Scientist: Our target is a ThiS family protein from Clostridia, or possibly one domain of it. The site to consider combines helical surface, loops and a little strand. The binder is an antibody Fv, numbered sequentially along each chain.

The target sequence: MRVTVTFLGPAASFAGRTAAVLEVAAPATVKEILEVAANECGFRVDPAAWAVLLDGRGVPPEDWDACTVDQDCQLTVLPMLAGG

The starting Fv: VH: QVQLTESGPGLVAPSQSLSITCTVSGFSLSEYFVHWVRQPPGKGLEWLVVIFENGDEAYNSALKSRLSISKDNSKSQVFLKMNSLQTDDTAMYYCARPAGFMYWGQGTTLTVSS VL: DIELTQSPATLSVTPGDSVSLSCRASQSISKFLHWYQQKSHESPRLLIKYASTLESGIPSRFSGSGSGTDFTLSINSVETEDFGMYFCQQEYTLLTTFGGGTKLEIK

Predicted structure:
């Protein structure tokens, strides 16, 4: 499956790029998709630093291992907001 | 290996324009963005500009009127232009690529003197 | 724009002393702060990334702490090779900024 990842703010600096298009074997968890991004872009998976949106919906870090994707999707990675 | 190498004219007169080149290897400019940063002698680092992988640009607001950036993806080169040079533009100029840290070039010295 | 204020501007110490260098951000930057060492005529050398993660190959006498607005670089038992300039950098925004630096010099 094709996953488009958008990196916002410090996530873009960490990845060195603002976006990536990944080929990921379906099905995959959000964590597995993030690990593919880490391997391809130098991005590091850190549940304390990053918030993740899957097709515009937030996925809490405790759900990354369990949230499964089986079709093309969009993932947004951004900094965890204080007070949020 | 990721490498960045700056080259420039070394010495330039005041009021002139400058072009400094960053040549990169080990990564594609179509995929990764690059910063320019300068350091006047004995002083701290000052961020100048970034050019993104898609070609979008963002500038230090204090310097925006005198700076422009461009790139040639096929030549793996990033170009910094600075107009209306003054003696306080004398500095070491670096290009750098973020990757959770910064890959830095060796730097190139610009001296602005009459 | 995020301003980083480093203090003190200069630290004069004897080899073997332990020191702490401060970097304060004008707004919260979470942990997206890096520490660099720079010696004369050299590019900056990364010491600490993300406030507290020691870069590979950096001696363990260096450590970093803090989050939000207040950050500290600590050097236990300063060695003669540690004298030089130290800068903090924020990467919370794409328009990255740097502190003014702390000079560590021999007393």
């Amino acid at each position: 499956m094709r996953v488009t990842v958008t990196f916002l703010g410090p996530a873009a600096s960490f990845a060195g790029r603002t976006a990536a298009v990944l080929e990921v074997a379906a099905p995959a968890t959000v964590k597995e998709i993030l690990e593919v991004a880490a391997n391809e872009c130098g991005f590091r998976v850190d549940p304390a630093a990053w918030a993740v949106l899957l097709d515009g919906r937030g996925v809490p870090p405790e759900d990354w291992d369990a949230c499964t994707v089986d079709q093309d999707c969009q993932l947004t990675v951004l900094p965890m907001l204080a007070g949020g | 290996q990721v490498q960045l190498t700056e080259s420039g004219p070394g010495l330039v007169a005041p009021s002139q324009s400058l072009s400094i080149t960053c040549t990169v290897s080990g990564f594609s400019l179509s995929e990764y963005f690059v910063h320019w940063v300068r350091q006047p002698p004995g002083k701290g680092l000052e961020w100048l500009v970034v050019i993104f992988e898609n070609g979008d640009e963002a500038y230090n607001s204090a310097l925006k009127s005198r700076l422009s950036i461009s790139k040639d993806n096929s030549k793996s080169q990033v170009f910094l232009k600075m107009n209306s040079l003054q003696t306080d533009d004398t500095a070491m100029y670096y290009c750098a690529r973020p990757a959770g840290f910064m890959y830095w070039g060796q730097g190139t010295t610009l001296t602005v003197s009459s | 724009d995020i301003e980083l204020t480093q203090s003190p501007a200069t630290l004069s110490v004897t080899p073997g002393d332990s020191v702490s260098l401060s970097c304060r951000a004008s707004q919260s930057i979470s942990k997206f702060l890096h520490w660099y060492q720079q010696k004369s005529h050299e590019s900056p050398r990364l010491l600490i990334k993300y406030a507290s993660t020691l870069e590979s190959g950096i001696p363990s006498r260096f450590s970093g702490s803090g989050s939000g607005t207040d950050f500290t670089l600590s050097i236990n038992s300063v060695e003669t090779e540690d004298f030089g300039m130290y800068f903090c950098q924020q990467e919370y925004t794409l328009l990255t900024t740097f502190g003014g630096g702390t000079k560590l010099e021999i007393k």

Colleague: All structures and effects on binding here are computed, not measured. Initially, VH lies against the target's Gly16 to Thr18 loop, while VL meets target residues including Pro10, Ser13, Phe14 and Trp50.

Scientist: What does VL Glu91Leu do in CDR-L3?

Colleague: It ranks better and becomes the parent sequence. Glutamate packs against target Ser13; leucine also reaches Phe14, whose ring probably prefers a nonpolar neighbour to a carboxylate. VH Tyr32 also gains hydrogen bonds to target Arg17 and the Cys41 backbone.

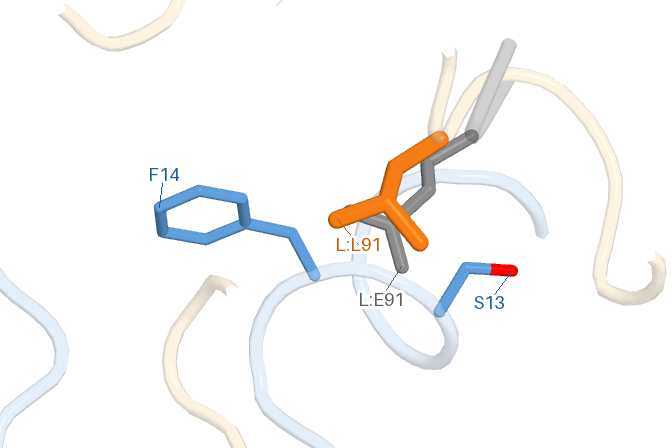
VL Glu91Leu beside target Ser13 and Phe14, with the old side chain gray, the new one orange and target residues blue. These views use one predicted model apiece and draw its polar contacts as dashes; the text counts only contacts that most of the models share.

Scientist: And VL His34Trp, in CDR-L1?

Colleague: Predicted binding is reduced, so histidine stays. Either ring rests on target Phe14, but with tryptophan, VL Leu91 loses its packing against Ser13 and Phe14. In these surroundings, the larger ring may crowd its neighbour.

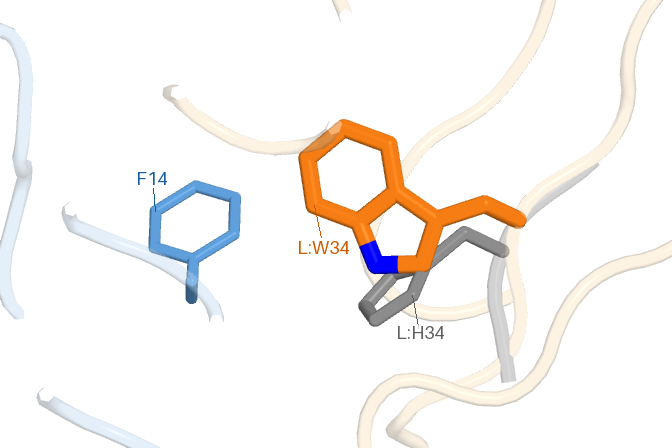
VL His34Trp beside target Phe14.

Scientist: What about VH Gly100Val in CDR-H3, with VL Leu91Ser and Leu94Asp in CDR-L3?

Colleague: That variant is far inferior by the score and is dropped. In the parent sequence, Gly100 makes a backbone hydrogen bond with target Phe14, and both leucines lie against Ser13. The variant has no reliable placement, so its contacts are unknown. Crowding by valine and lost nonpolar packing are both plausible causes.

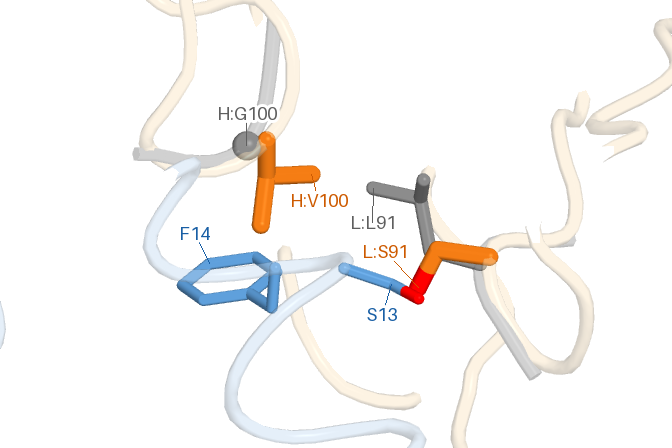
VL Leu91Ser and VH Gly100Val near target Ser13 and Phe14, with the variant laid onto the parent's pose.

Scientist: Suppose VL takes Tyr50Leu in CDR-L2, plus Leu91Tyr and Tyr92Trp.

Colleague: Predicted binding is essentially unchanged, and the parent sequence stands. Leu50 keeps the tyrosine's packing and adds target Arg44, but cannot hydrogen-bond to target Trp50. Tyr91 still covers Ser13 and Phe14, while Trp92 extends from target Pro10 to Pro79. Gains and losses may cancel.

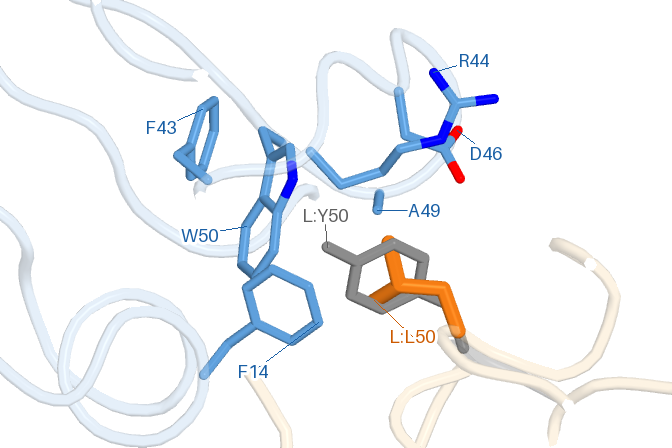
VL Tyr50Leu among target Phe14, Arg44, Asp46, Ala49 and Trp50.

Scientist: How does VH Gly100Ser fare with VL Thr53Asn and Thr93Pro?

Colleague: The calculation strongly disfavors them, and none is kept. Position 100 trades its backbone bond with target Phe14 for bonds to the Gly42 and Arg44 backbones, suggesting a shifted fit. Asn53 preserves threonine's hydrogen bond to target Asp46, and Pro93, like threonine, only grazes the target. VL Phe32 also loses target Pro10. No single substitution can be blamed.

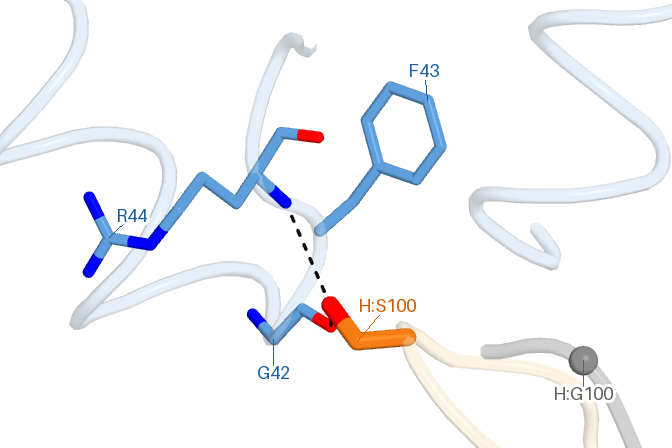
VH Gly100Ser near target Gly42, Phe43 and Arg44, with the old binder laid onto the new pose.

Scientist: What happens with VL Lys49Ile, in the framework?

Colleague: It ranks worse, so lysine remains. Lysine packs against target Phe14, whereas isoleucine merely brushes Arg44. The shorter, branched side chain probably cannot reach the ring as lysine's long methylene chain does.

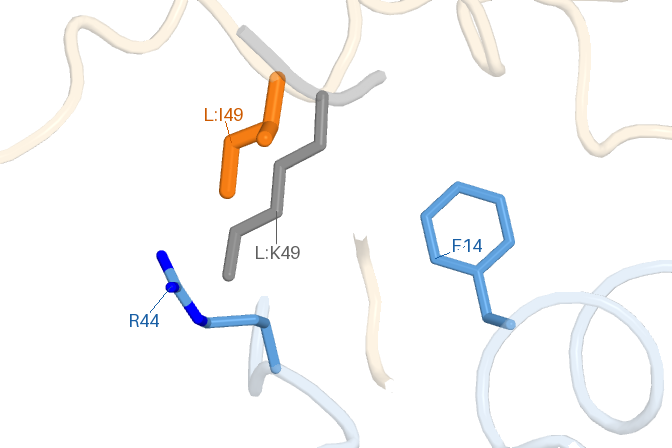
VL Lys49Ile near target Phe14 and Arg44.

Scientist: And VH Glu31Asp and Ala99Gly, together with VL His34Trp?

Colleague: This variant is superior by the score and becomes the parent sequence. In CDR-H1, Glu31 hardly meets the target, but Asp31 forms a salt bridge and a backbone hydrogen bond with Arg17. Gly99 gives up alanine's packing on target Phe14, while Trp34 keeps histidine's contact there. VH Phe101 now settles against target Cys41 and Gly42.

Tryptophan was disfavored alone, so context matters. Removing the alanine methyl may make room for it, or the salt bridge may outweigh its cost.

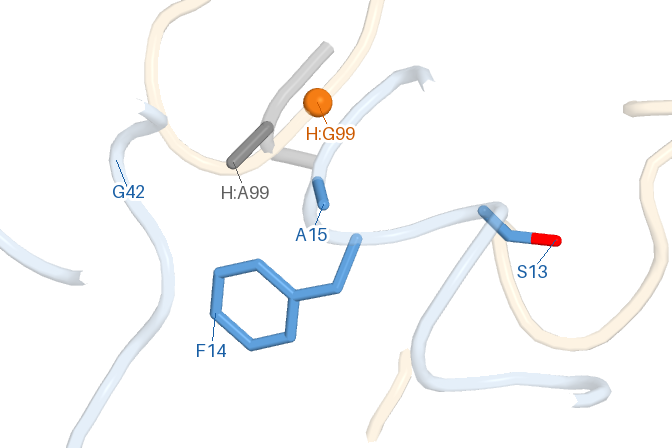
VH Ala99Gly near target Ser13, Phe14, Ala15 and Gly42.

Scientist: What does VL Leu94Ile change?

Colleague: Predicted binding is improved, and isoleucine is carried forward. Leucine packs against target Ala12 and Ser13, with a backbone hydrogen bond to the latter. Isoleucine keeps only the Ser13 packing, so the contacts don't explain the gain.

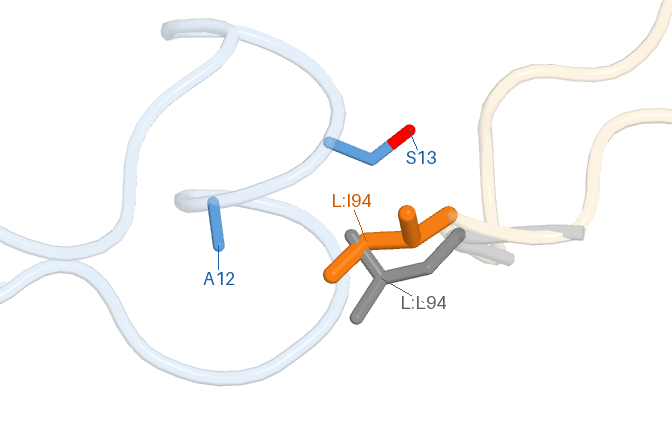
VL Leu94Ile beside target Ala12 and Ser13.

Scientist: Take VH Gly100Ser with VL Phe32Ser and Leu91Phe.

Colleague: That ranks far worse and is set aside. Ser100 again bonds to target Gly42 instead of Phe14, and VH Phe101 loses Cys41 and Gly42. In CDR-L1, Phe32 covers target Pro10, Phe14 and Trp50, while little Ser32 scarcely reaches Pro10. Phe91 retains the backbone bond to Ser13 and adds packing there. Both the shifted CDR-H3 and the uncovered hydrophobic patch could be costly.

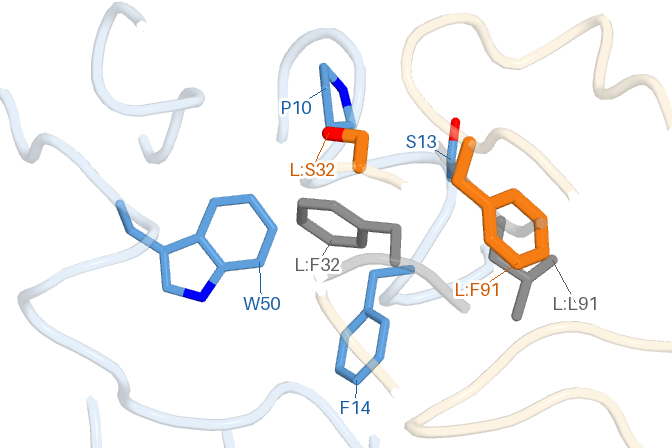
VL Leu91Phe and Phe32Ser near target Pro10, Ser13, Phe14 and Trp50.

Scientist: What about VH Phe101Ile alone, in CDR-H3?

Colleague: Predicted binding is greatly reduced, so phenylalanine stays. Its ring lies on target Cys41 and Gly42, whereas isoleucine makes no lasting contact. Glycine leaves its backbone exposed, which likely suits a flat ring better than a branched side chain.

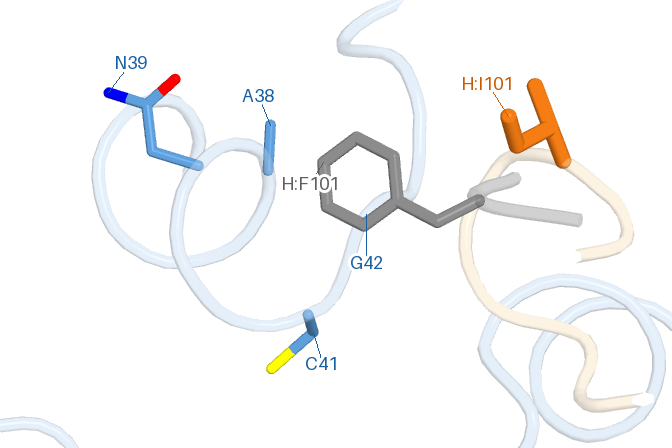
VH Phe101Ile near target Ala38, Asn39, Cys41 and Gly42.

Scientist: And VL Thr53Ile, in CDR-L2?

Colleague: It ranks about level, leaving the parent sequence as it is. Threonine's hydrogen bond to target Arg44 gives way to packing against the same residue. Arginine has a polar tip and a nonpolar stem, so either contact may serve.

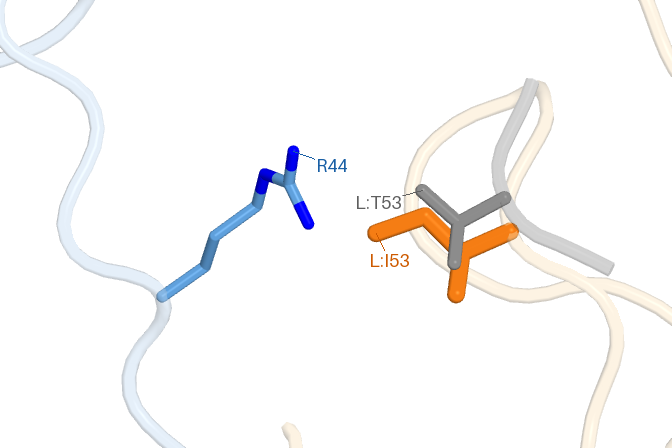
VL Thr53Ile beside target Arg44.

Scientist: How do VH Glu53Thr, Pro98Lys and Phe101Asn do together?

Colleague: They are heavily disfavored by the calculation and discarded. In the parent sequence, Glu53 of CDR-H2 hydrogen-bonds to the side chain and backbone of target Thr18, Pro98 skims Ser13 and Gly16, and Phe101 covers Cys41 and Gly42. The variant cannot be placed with confidence. Losing the ring may be enough, given Phe101Ile, but the effects aren't separated.

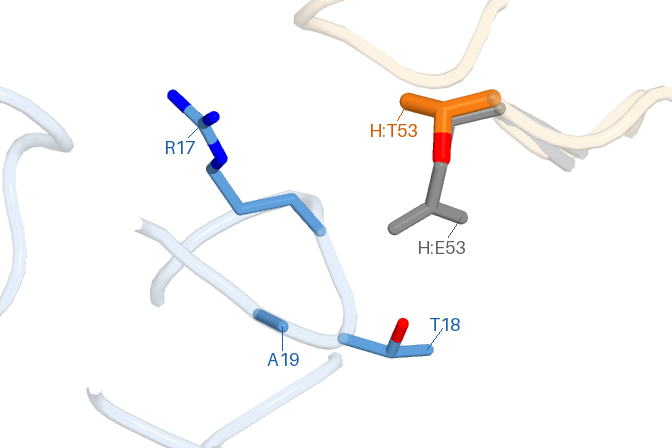
VH Glu53Thr near target Arg17, Thr18 and Ala19, with the variant laid onto the parent's pose.

Scientist: What of VH Pro98Leu with VL Phe32Met and Thr53Arg?

Colleague: The combination ranks better and is the new parent sequence. Leu98, like proline, only skims the target. Flexible, nonpolar Met32 covers the same Pro10, Phe14 and Trp50 patch as phenylalanine. Arg53 replaces the hydrogen bond to target Arg44 with packing, bringing like charges close. VH Tyr32 gains packing on target Cys41, but the contacts offer no clear explanation.

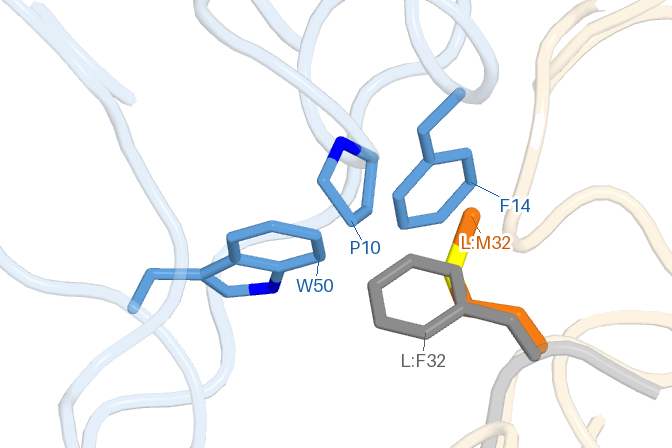
VL Phe32Met against target Pro10, Phe14 and Trp50.

Scientist: What if VL Arg53Thr reverses one of those?

Colleague: Predicted binding is about the same, and Arg53 stays. Threonine keeps the packing on target Arg44, restores the hydrogen bond and removes the charge pairing. The preceding gain therefore probably comes from VH Leu98, VL Met32 or both.

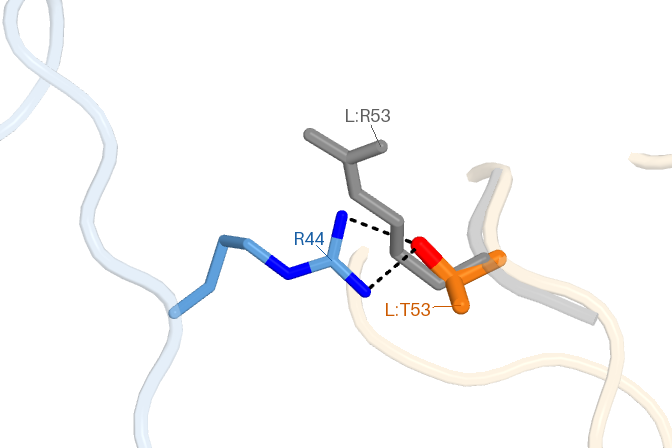
VL Arg53Thr beside target Arg44.

Scientist: And VH Phe101Ile on this parent sequence?

Colleague: It is far inferior by the score and is not adopted. Isoleucine touches target Gly42 but loses the ring's contact with Cys41, and VH Tyr32 loses Cys41 too. Hydrophobicity alone seems insufficient here.

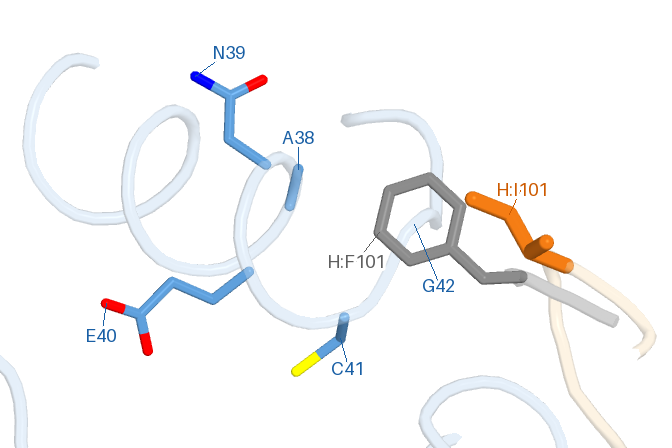
VH Phe101Ile near target Ala38, Asn39, Glu40, Cys41 and Gly42.

Scientist: Which design comes out best overall?

Colleague: The one with VH Glu31Asp, Pro98Leu and Ala99Gly, and VL Phe32Met, His34Trp, Thr53Arg, Glu91Leu and Leu94Ile. It ranks far better than the start, with a confidently predicted interface.

Its sequence: VH: QVQLTESGPGLVAPSQSLSITCTVSGFSLSDYFVHWVRQPPGKGLEWLVVIFENGDEAYNSALKSRLSISKDNSKSQVFLKMNSLQTDDTAMYYCARLGGFMYWGQGTTLTVSS VL: DIELTQSPATLSVTPGDSVSLSCRASQSISKMLWWYQQKSHESPRLLIKYASRLESGIPSRFSGSGSGTDFTLSINSVETEDFGMYFCQQLYTILTTFGGGTKLEIK

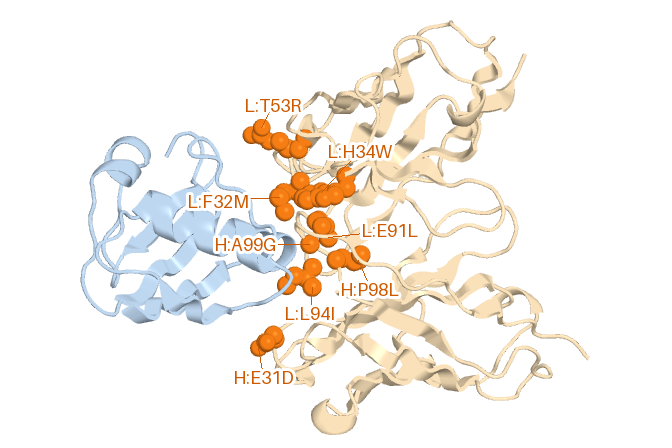
The whole final complex, with the target pale blue, the binder pale orange and side chains that differ from the start as orange spheres.

Scientist: So what does this target want from a binder?

Colleague: The predictions favor nonpolar cover for target Pro10, Phe14 and Trp50, supplied by VL Met32, with VL Trp34 and Tyr50 also on Phe14. Beside target Ser13, they prefer leucine to glutamate at VL 91, and isoleucine to leucine at VL 94. Target Cys41 and Gly42 appear to need the flat ring of VH Phe101. The target's Gly16 to Thr18 loop is held by aromatic VH Tyr32 and Phe33, with acidic VH Asp31 at Arg17 and Glu53 at Thr18. VL 53 tolerates varied chemistry.

They argue against isoleucine at VH 101 or VL 49, and against adding VL Trp34 without its accompanying substitutions. Glycine is safest at VH 100, where its backbone bonds to target Phe14: every variant replacing it ranks far worse, though each carries other substitutions too.